# Mutating a minibinder against an Amnibacterium NUDIX protein

The target is a putative NUDIX family NTP pyrophosphohydrolase from Amnibacterium.

Target sequence: MPATEVLIGHMGGPFWAKKDAAAWSVPKGAVEGTEEPLDAALREFQEETGIAPPPPPYRDLGAERQRSGKTVRLYAVEADVDVEAFRPGTFTMTLRGRTFEVPELDRLRWVGLDEARDLLVVGQRPFLERL

Starting binder: RIPLAAVDLDFYAAYGLPPAPGRSGDPEEVAERLREARETARRRYREGVLSSEEVVQDAMDVIKYEFRRSRAAVEVTAPAQDALLDFAREVLAQ

Predicted starting complex, target first:
């Protein structure tokens, strides 16, 4: 079996621009309206990467309570994704009266599990043990 | 190969903010939510509940979630956004 690789993105914005370790995230966002958690995760995958989420079946990797009190839930699917199709989603940031567009993720990479363990934000690392 | 995707299930409640479906785009209300998020993050950081990395991550998430689809008036929201971002920068410098 080839080594397992996961798809992660480097977080955009001024705080992460010069960081690599603990500066990567899976595509992630908040539940909107009445959507189910899986539907929110798939929507966020597409919004942040510009890539259509691969078709099912999806694996529910469960939830992890964060120290802030929020709960993160994560889903996986076995699929190949063409990282050359990456088109970063953006949000507007204002700082000192200047408005600029920030990519939510500024790079997208396939990485092996050992490397992912160092690159991902700490709160997401437990999910790597559930793959 | 395994693509992944995640969702914050109760992000707003953790910061004492109204749920996303009921939130107003009114610039004054956006500014107040940003100030409340900063106060909550500051309190939890002082109490040792949040690390500096967690403060920064959540501050950026608040701004992302408020301004991904809402373009609240800059002259009203910018001071509150500056204050939140300044707090995040301050804790990272420590």
């Amino acid at each position: 079996m080839p080594a397992t690789e996961v798809l992660i993105g480097h977080m955009g914005g001024p705080f992460w621009a010069k960081k690599d370790a603990a500066a990567w995230s899976v595509p992630k966002g908040a539940v909107e309206g009445t959507e189910e958690p899986l539907d929110a995760a798939l929507r966020e995958f597409q919004e942040e990467t510009g890539i259509a989420p691969p078709p099912p079946p999806y694996r529910d990797l469960g939830a992890e309570r964060q120290r802030s009190g929020k709960t993160v839930r994560l889903y996986a699917v076995e699929a190949d994704v063409d990282v050359e199709a990456f088109r970063p989603g953006t949000f507007t940031m204002t700082l000192r009266g200047r408005t600029f567009e920030v990519p939510e993720l500024d790079r997208l990479r396939w990485v092996g599990l050992d490397e992912a363990r160092d690159l991902l934000v700490v709160g997401q690392r437990p999910f790597l043990e559930r793959l | 190969r395994i693509p992944l995707a995640a969702v914050d299930l109760d992000f707003y409640a953790a910061y004492g903010l109204p749920p996303a479906p009921g939130r107003s785009g009114d610039p004054e209300e956006v500014a107040e939510r940003l100030r409340e998020a900063r106060e909550t993050a500051r309190r939890r950081y002082r109490e040792g509940v949040l690390s500096s990395e967690e403060v920064v991550q959540d501050a950026m998430d608040v701004i992302k979630y408020e301004f991904r689809r809402s373009r609240a008036a800059v002259e009203v929201t910018a001071p509150a956004q500056d204050a939140l971002l300044d707090f995040a920068r301050e804790v990272l410098a420590q």

All structures and changes in binding described here come from prediction, not experiment.

## A78V

A78V, in the binder's fourth helix, weakens the modelled interaction. Alanine only grazes target T94, whereas valine rests against it. Elsewhere, however, binder D8 loses a backbone hydrogen bond to target V31 and the salt bridges rearrange, which may outweigh the added packing. The starting design remains the incumbent, the best so far.

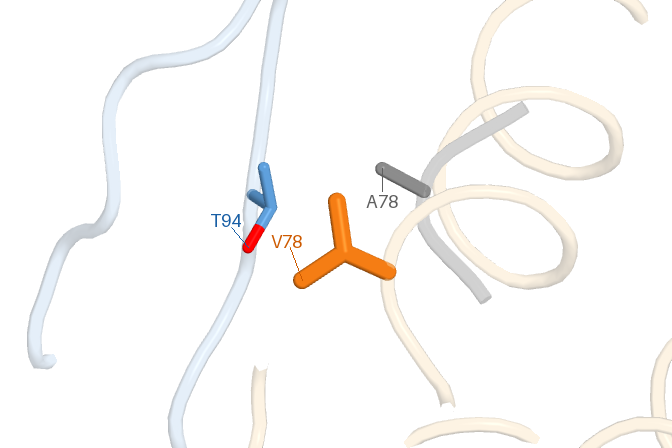
A78V beside target T94, with the old side chain gray, the new one orange and the target blue. These views use one predicted model apiece and draw its polar contacts as dashes; a bond that most other predictions lack is treated as absent in the text.

## I2V and E54L

Pairing I2V in the binder's strand with E54L in its third helix makes binding less likely, by the model. The shorter valine loses contact with target T4 and L131 and a backbone hydrogen bond to target L7. Leucine cannot keep the glutamate's salt bridge to target R67. Either mutation could be responsible.

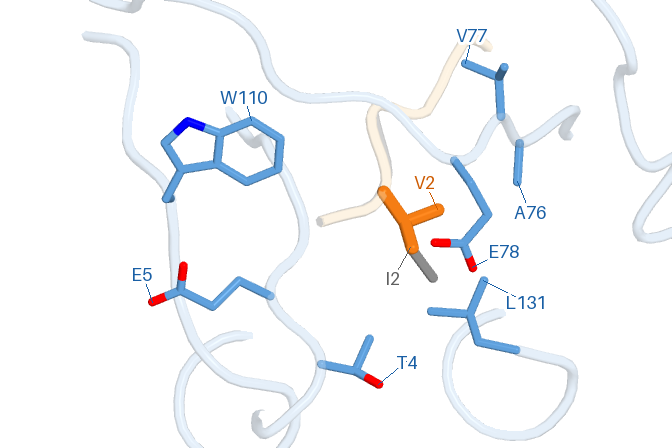
I2V among target T4, E5, A76 and L131.

## A6Y

With A6Y in the strand, the modelled interaction gets weaker. Tyrosine keeps alanine's backbone hydrogen bonds to target P27 and G29 and reaches further, to target V26, V72 and Q124. The neighboring binder residues V7 and D8 change their packing, suggesting that the ring fits only by disturbing the strand.

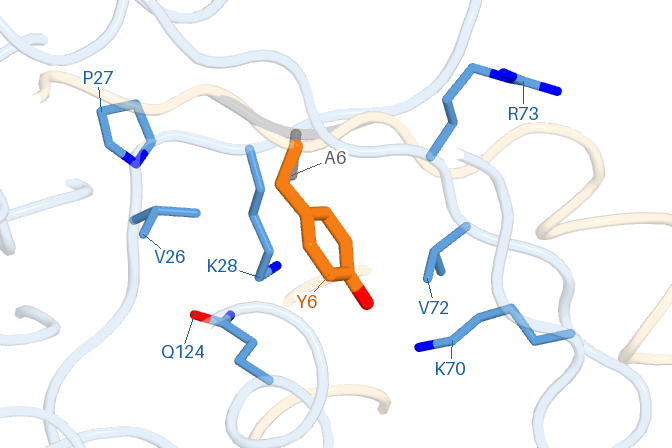
A6Y with target V26, P27, K28, V72 and Q124.

## P3A

The strand mutant P3A is more likely to bind, by the model, and becomes the incumbent. Proline lies against target F45, V77, A79, V81 and W110, while alanine retains only the backbone hydrogen bond to V77. Lost packing does not explain a gain. One possibility is that the strand settles more easily without proline's rigid ring.

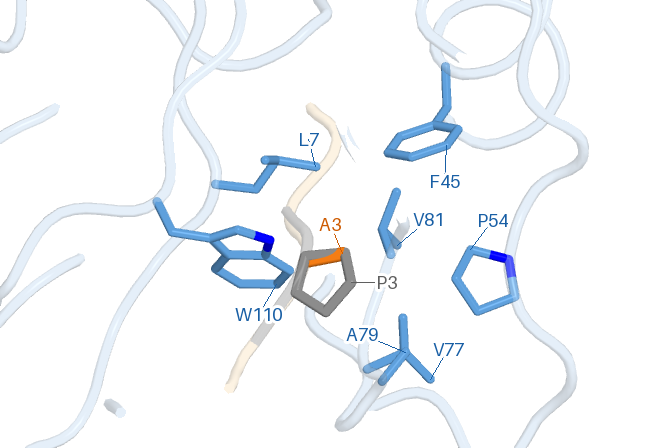
P3A near target F45, V77, A79, V81 and W110.

## L9E and V74I

Adding L9E, just after the strand, and V74I, in the fourth helix, strengthens the modelled interaction. Glutamate gives up leucine's packing with target P37 and T71 but forms a salt bridge with the positively charged target R73. Isoleucine reaches target T92, where valine only skimmed the surface nearby. Either could help, and both join P3A in the new incumbent.

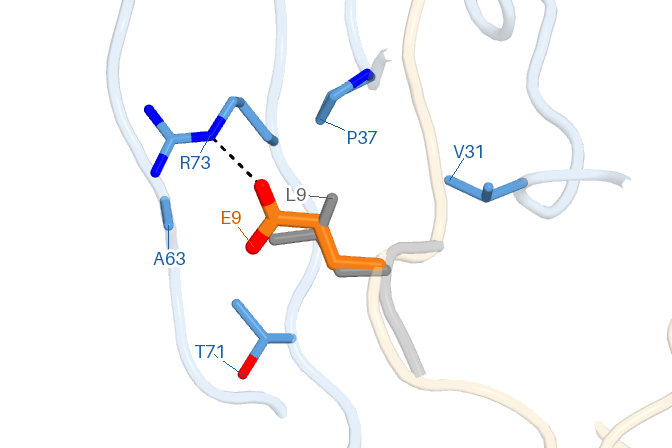
L9E with target P37, T71 and R73.

## V49I

V49I, in the loop before the third helix, leaves the binder much less likely to bind, by the model. Both residues hydrogen-bond to target R67 through the backbone, so the direct contact offers no explanation. The loop may shift, since binder L50 no longer lies against target R67.

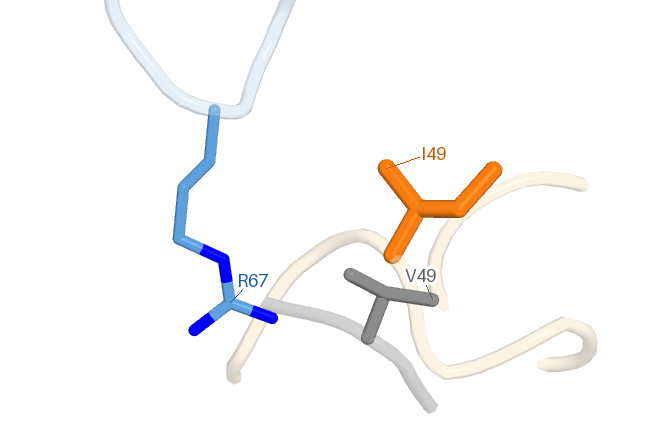
V49I beside target R67.

## V7M

The modelled interaction gets much weaker with V7M in the strand. Valine sits among target V31, P37, A40 and R73. Methionine extends to target G29, A30 and A41 but loses the packing with R73. A compact, beta-branched residue, which favors strand geometry, may suit this site better than a long, flexible one.

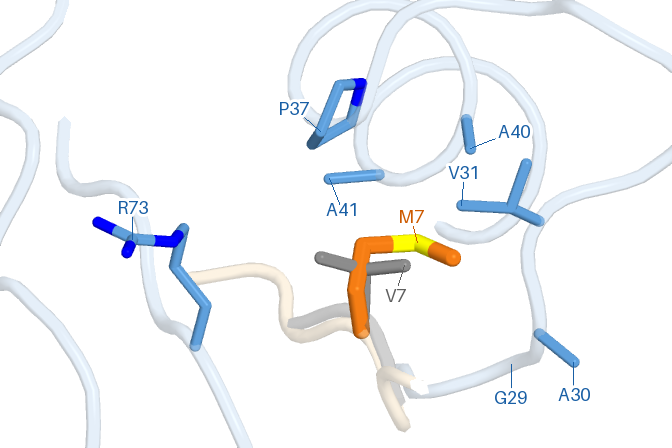
V7M among target G29, A30, V31, P37, A40, A41 and R73.

## I2L

I2L, near the start of the strand, leaves the modelled interaction essentially unchanged and is not carried forward. Leucine preserves the backbone hydrogen bonds to target E5 and L7 and the contact with L131, while exchanging target T4 and A76 for E78. The site appears to tolerate a different hydrophobic shape of the same size.

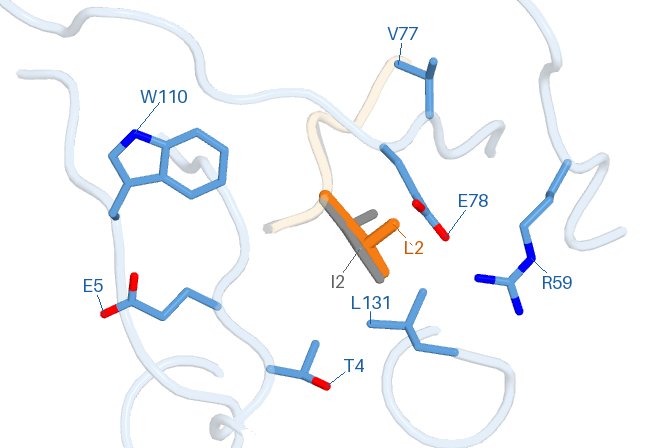
I2L with target T4, E5, E78 and L131.

## Q57E

By the model, the third-helix mutant Q57E is far less likely to bind. Glutamine touches target W16 and V121, whereas glutamate keeps only V121. Binder D8 also loses its salt bridge to target K70. Although the two side chains have similar shapes, a charge is probably costly beside these nonpolar residues.

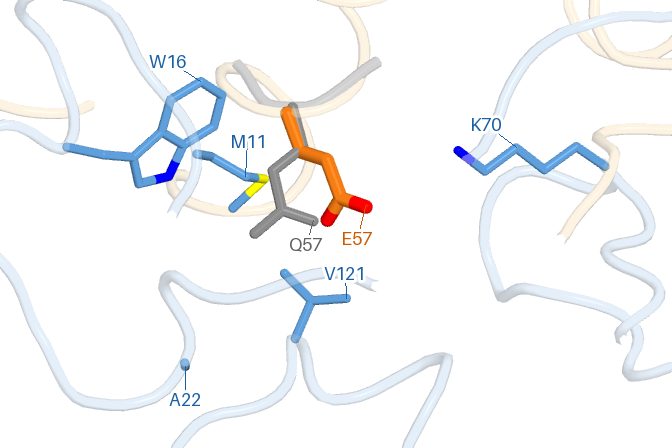
Q57E near target W16, K70 and V121.

## A5F and V7A

Together, the strand mutations A5F and V7A greatly weaken the modelled interaction. Phenylalanine keeps alanine's contacts with target A41 and F45 and adds L42, Y58, Y75 and V77. At binder position 7, side-chain packing shrinks to target P37 alone. Crowding at one site, a gap at the other, or both could account for the result.

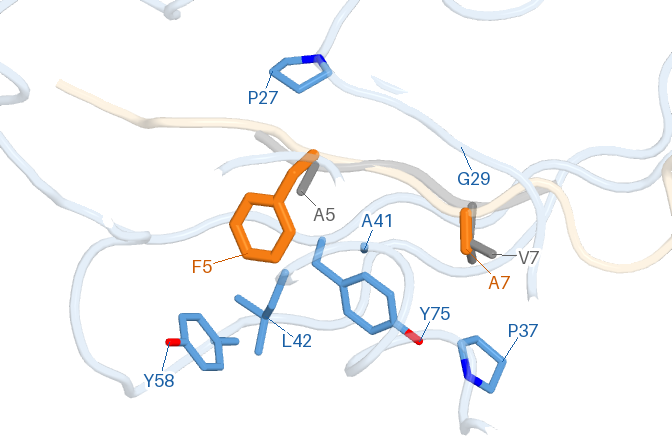
A5F and V7A with target P37, A41, L42, Y58 and Y75.

## V56F

V56F, in the third helix, makes binding much less likely, by the model. Like valine, phenylalanine meets target F15 and W16, but binder M60 and A88 both lose contact with F15. The larger ring may push these neighbors away from the aromatic surface they share.

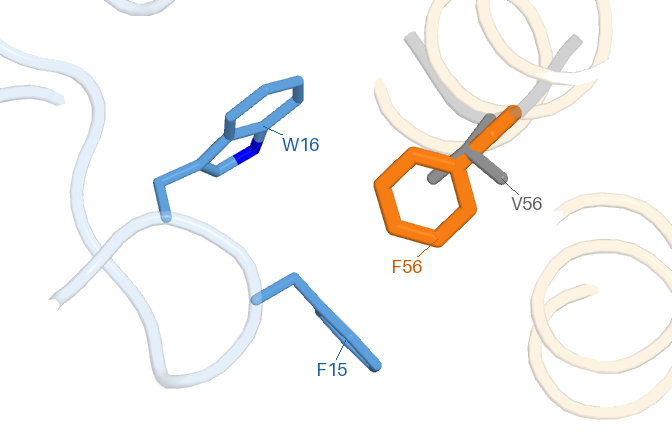
V56F beside target F15 and W16.

## V56L

With V56L at the same position, the modelled interaction is also far weaker than the incumbent's. Leucine still touches target F15 and W16, yet binder A88 parts from the former and binder E53 from the latter. Both replacements enlarge the valine and disturb nearby packing, which suggests there is little spare room.

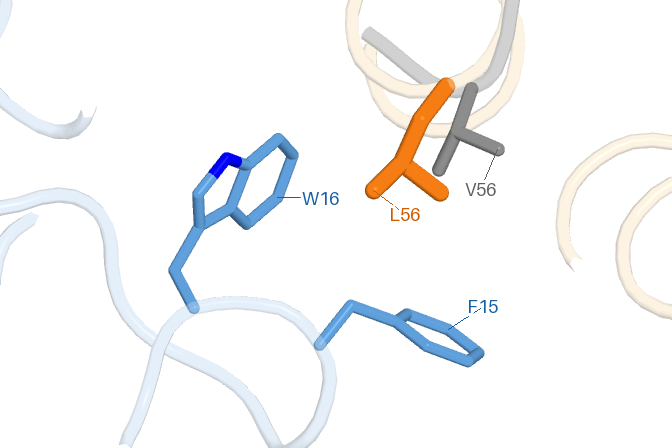
V56L beside target F15 and W16.

## R89Q

The fourth-helix mutant R89Q is much less likely to bind, by the model. Glutamine stays against target F15 and removes a positive charge close to target R96, but it also loses arginine's packing with R96. That packing may matter more than the repulsion, although the contacts hardly explain so large an effect.

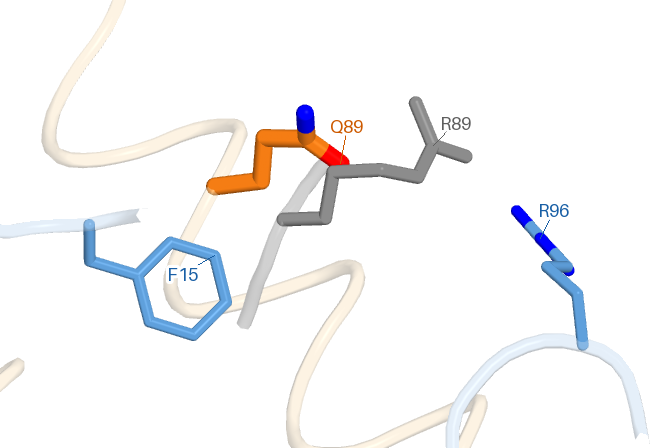
R89Q with target F15 and R96.

## V7A and S24T

Combining V7A in the strand with S24T in a loop makes the modelled interaction much weaker. Alanine keeps the backbone hydrogen bond to target R73 but loses packing with target V31, A40 and R73. Neither serine nor threonine at binder position 24 touches the target consistently, so V7A is the likelier cause, though it is not tested alone.

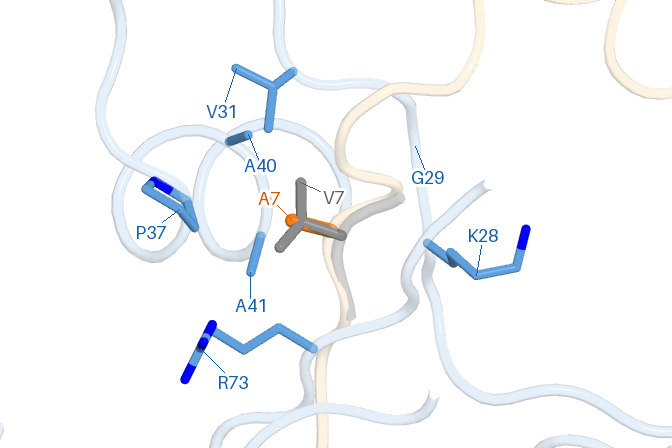
V7A among target V31, P37, A40 and R73.

## D58N

D58N, in the third helix, sharply lowers the likelihood of binding, by the model. Aspartate forms a hydrogen bond with target S68 and a salt bridge with target K70, while asparagine only brushes them. Since size scarcely changes, the negative charge is probably what this site needs.

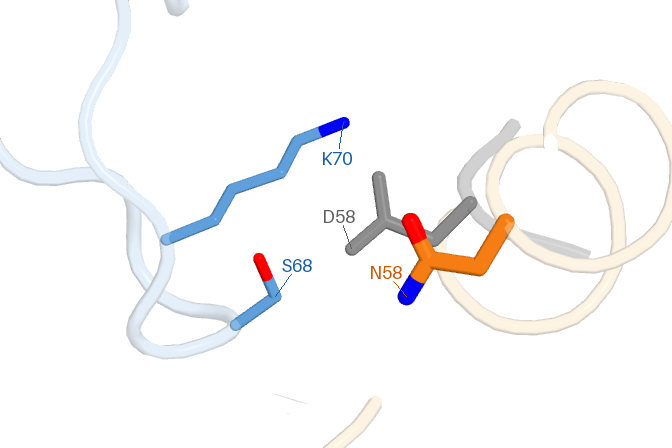
D58N beside target S68 and K70.

## V7A and I63L

The modelled interaction weakens when V7A in the strand accompanies I63L in the third helix. Alanine again keeps side-chain contact only with target P37, while leucine meets target F91 as isoleucine does. The decline is milder than in the earlier V7A mutants, but that does not establish that I63L would help by itself.

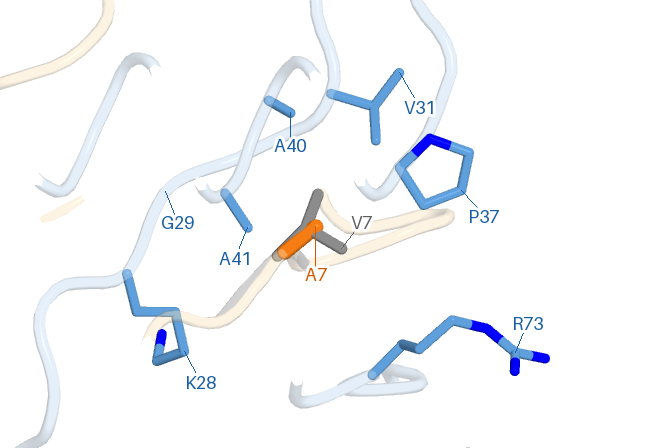
V7A with target G29, V31, P37, A40 and R73.

## V7A and M60L

A mutant carrying V7A in the strand and M60L in the third helix is far less likely to bind, by the model. Position 7 loses the same packing as before. Methionine spans target F15, F91 and M93, whereas leucine touches target F15 and W16. Losing that reach may add to the cost, but the two effects cannot be separated.

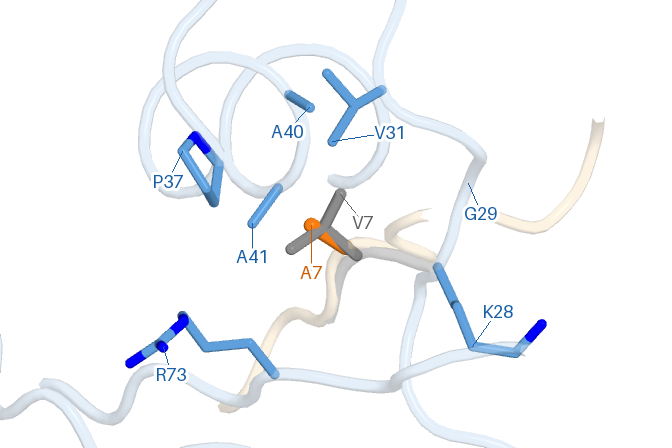
V7A near target V31, P37, A40, A41 and R73.

## R1L

R1L, at the binder's N terminus, gives a weaker modelled interaction. Leucine preserves the backbone hydrogen bond to target A79 and the packing with target W110, but cannot replace arginine's salt bridges to target E5 and D80. This acidic patch seems to prefer a positive partner.

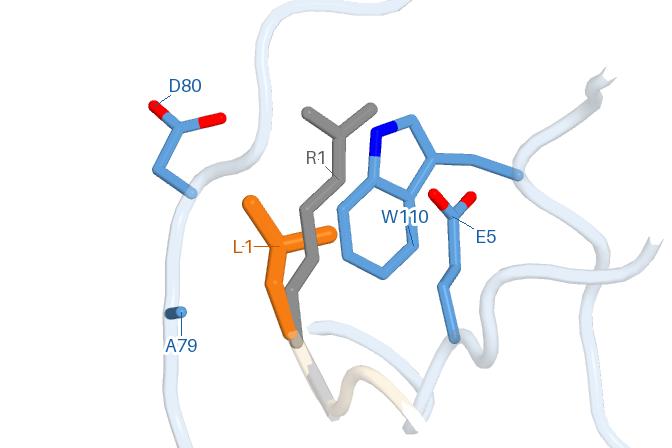
R1L with target E5, A79, D80 and W110.

## Y65E

With Y65E in the third helix, the modelled interaction gets much weaker. Tyrosine hydrogen-bonds to target K28 and covers target G29 and A30. Glutamate loses these contacts and brings a negative charge close to target E44, so lost packing and repulsion probably both contribute.

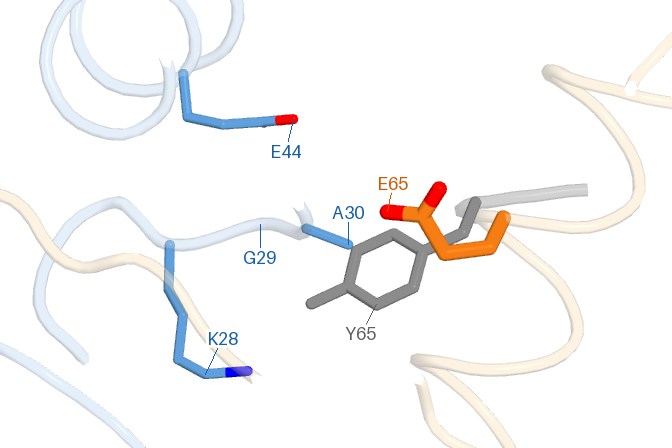
Y65E near target K28, G29, A30 and E44.

## The final design

The best design carries P3A, L9E and V74I. By the model, it is far more likely to bind than the starting binder, and its interface is predicted with confidence.

Final binder: RIALAAVDEDFYAAYGLPPAPGRSGDPEEVAERLREARETARRRYREGVLSSEEVVQDAMDVIKYEFRRSRAAIEVTAPAQDALLDFAREVLAQ

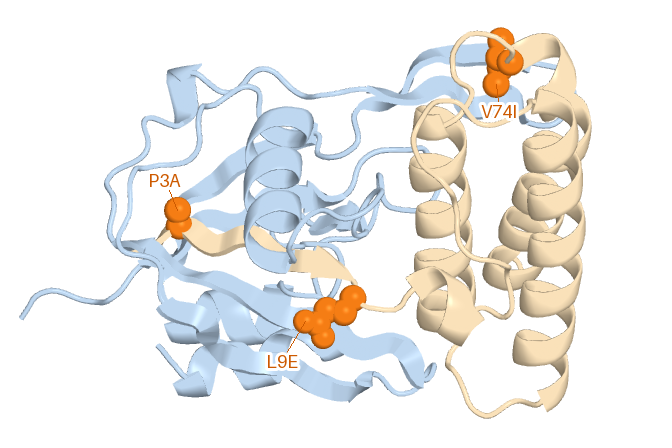
The final complex, with the target pale blue, the binder pale orange and the side chains changed by P3A, L9E and V74I as orange spheres.

## What this target wants from a binder

The predictions favor an N-terminal strand that hydrogen-bonds to the target's backbone and carries compact side chains. On the binder, alanine is preferred to proline at position 3 and to tyrosine at 6, and position 2 accepts isoleucine or leucine. Valine is the choice at 7, since every mutant replacing it fares worse.

They also favor matched charges: binder R1 against target E5 and D80, and binder D58 against target K70. Binder D8 and D61, not mutated here, pair with target K28 and K70. Binder E9, facing target R73, and I74, on target T92, are supported only as a pair.

Along the helices, the predictions favor a small hydrophobic valine at binder position 56 against target F15 and W16, with neutral glutamine at 57. Tyrosine suits binder position 65, over target G29 and A30, and arginine suits 89 despite the nearby target R96. In the loop before the third helix, binder V49 is best left alone.

The changes to avoid are extra bulk at binder positions 6, 56 and 78, loss of charge at 1 and 58, and a new negative charge at 57 or 65. In these predictions, a side chain that touches more of the target often makes binding less likely, so its effect on neighboring contacts deserves as much attention as its own.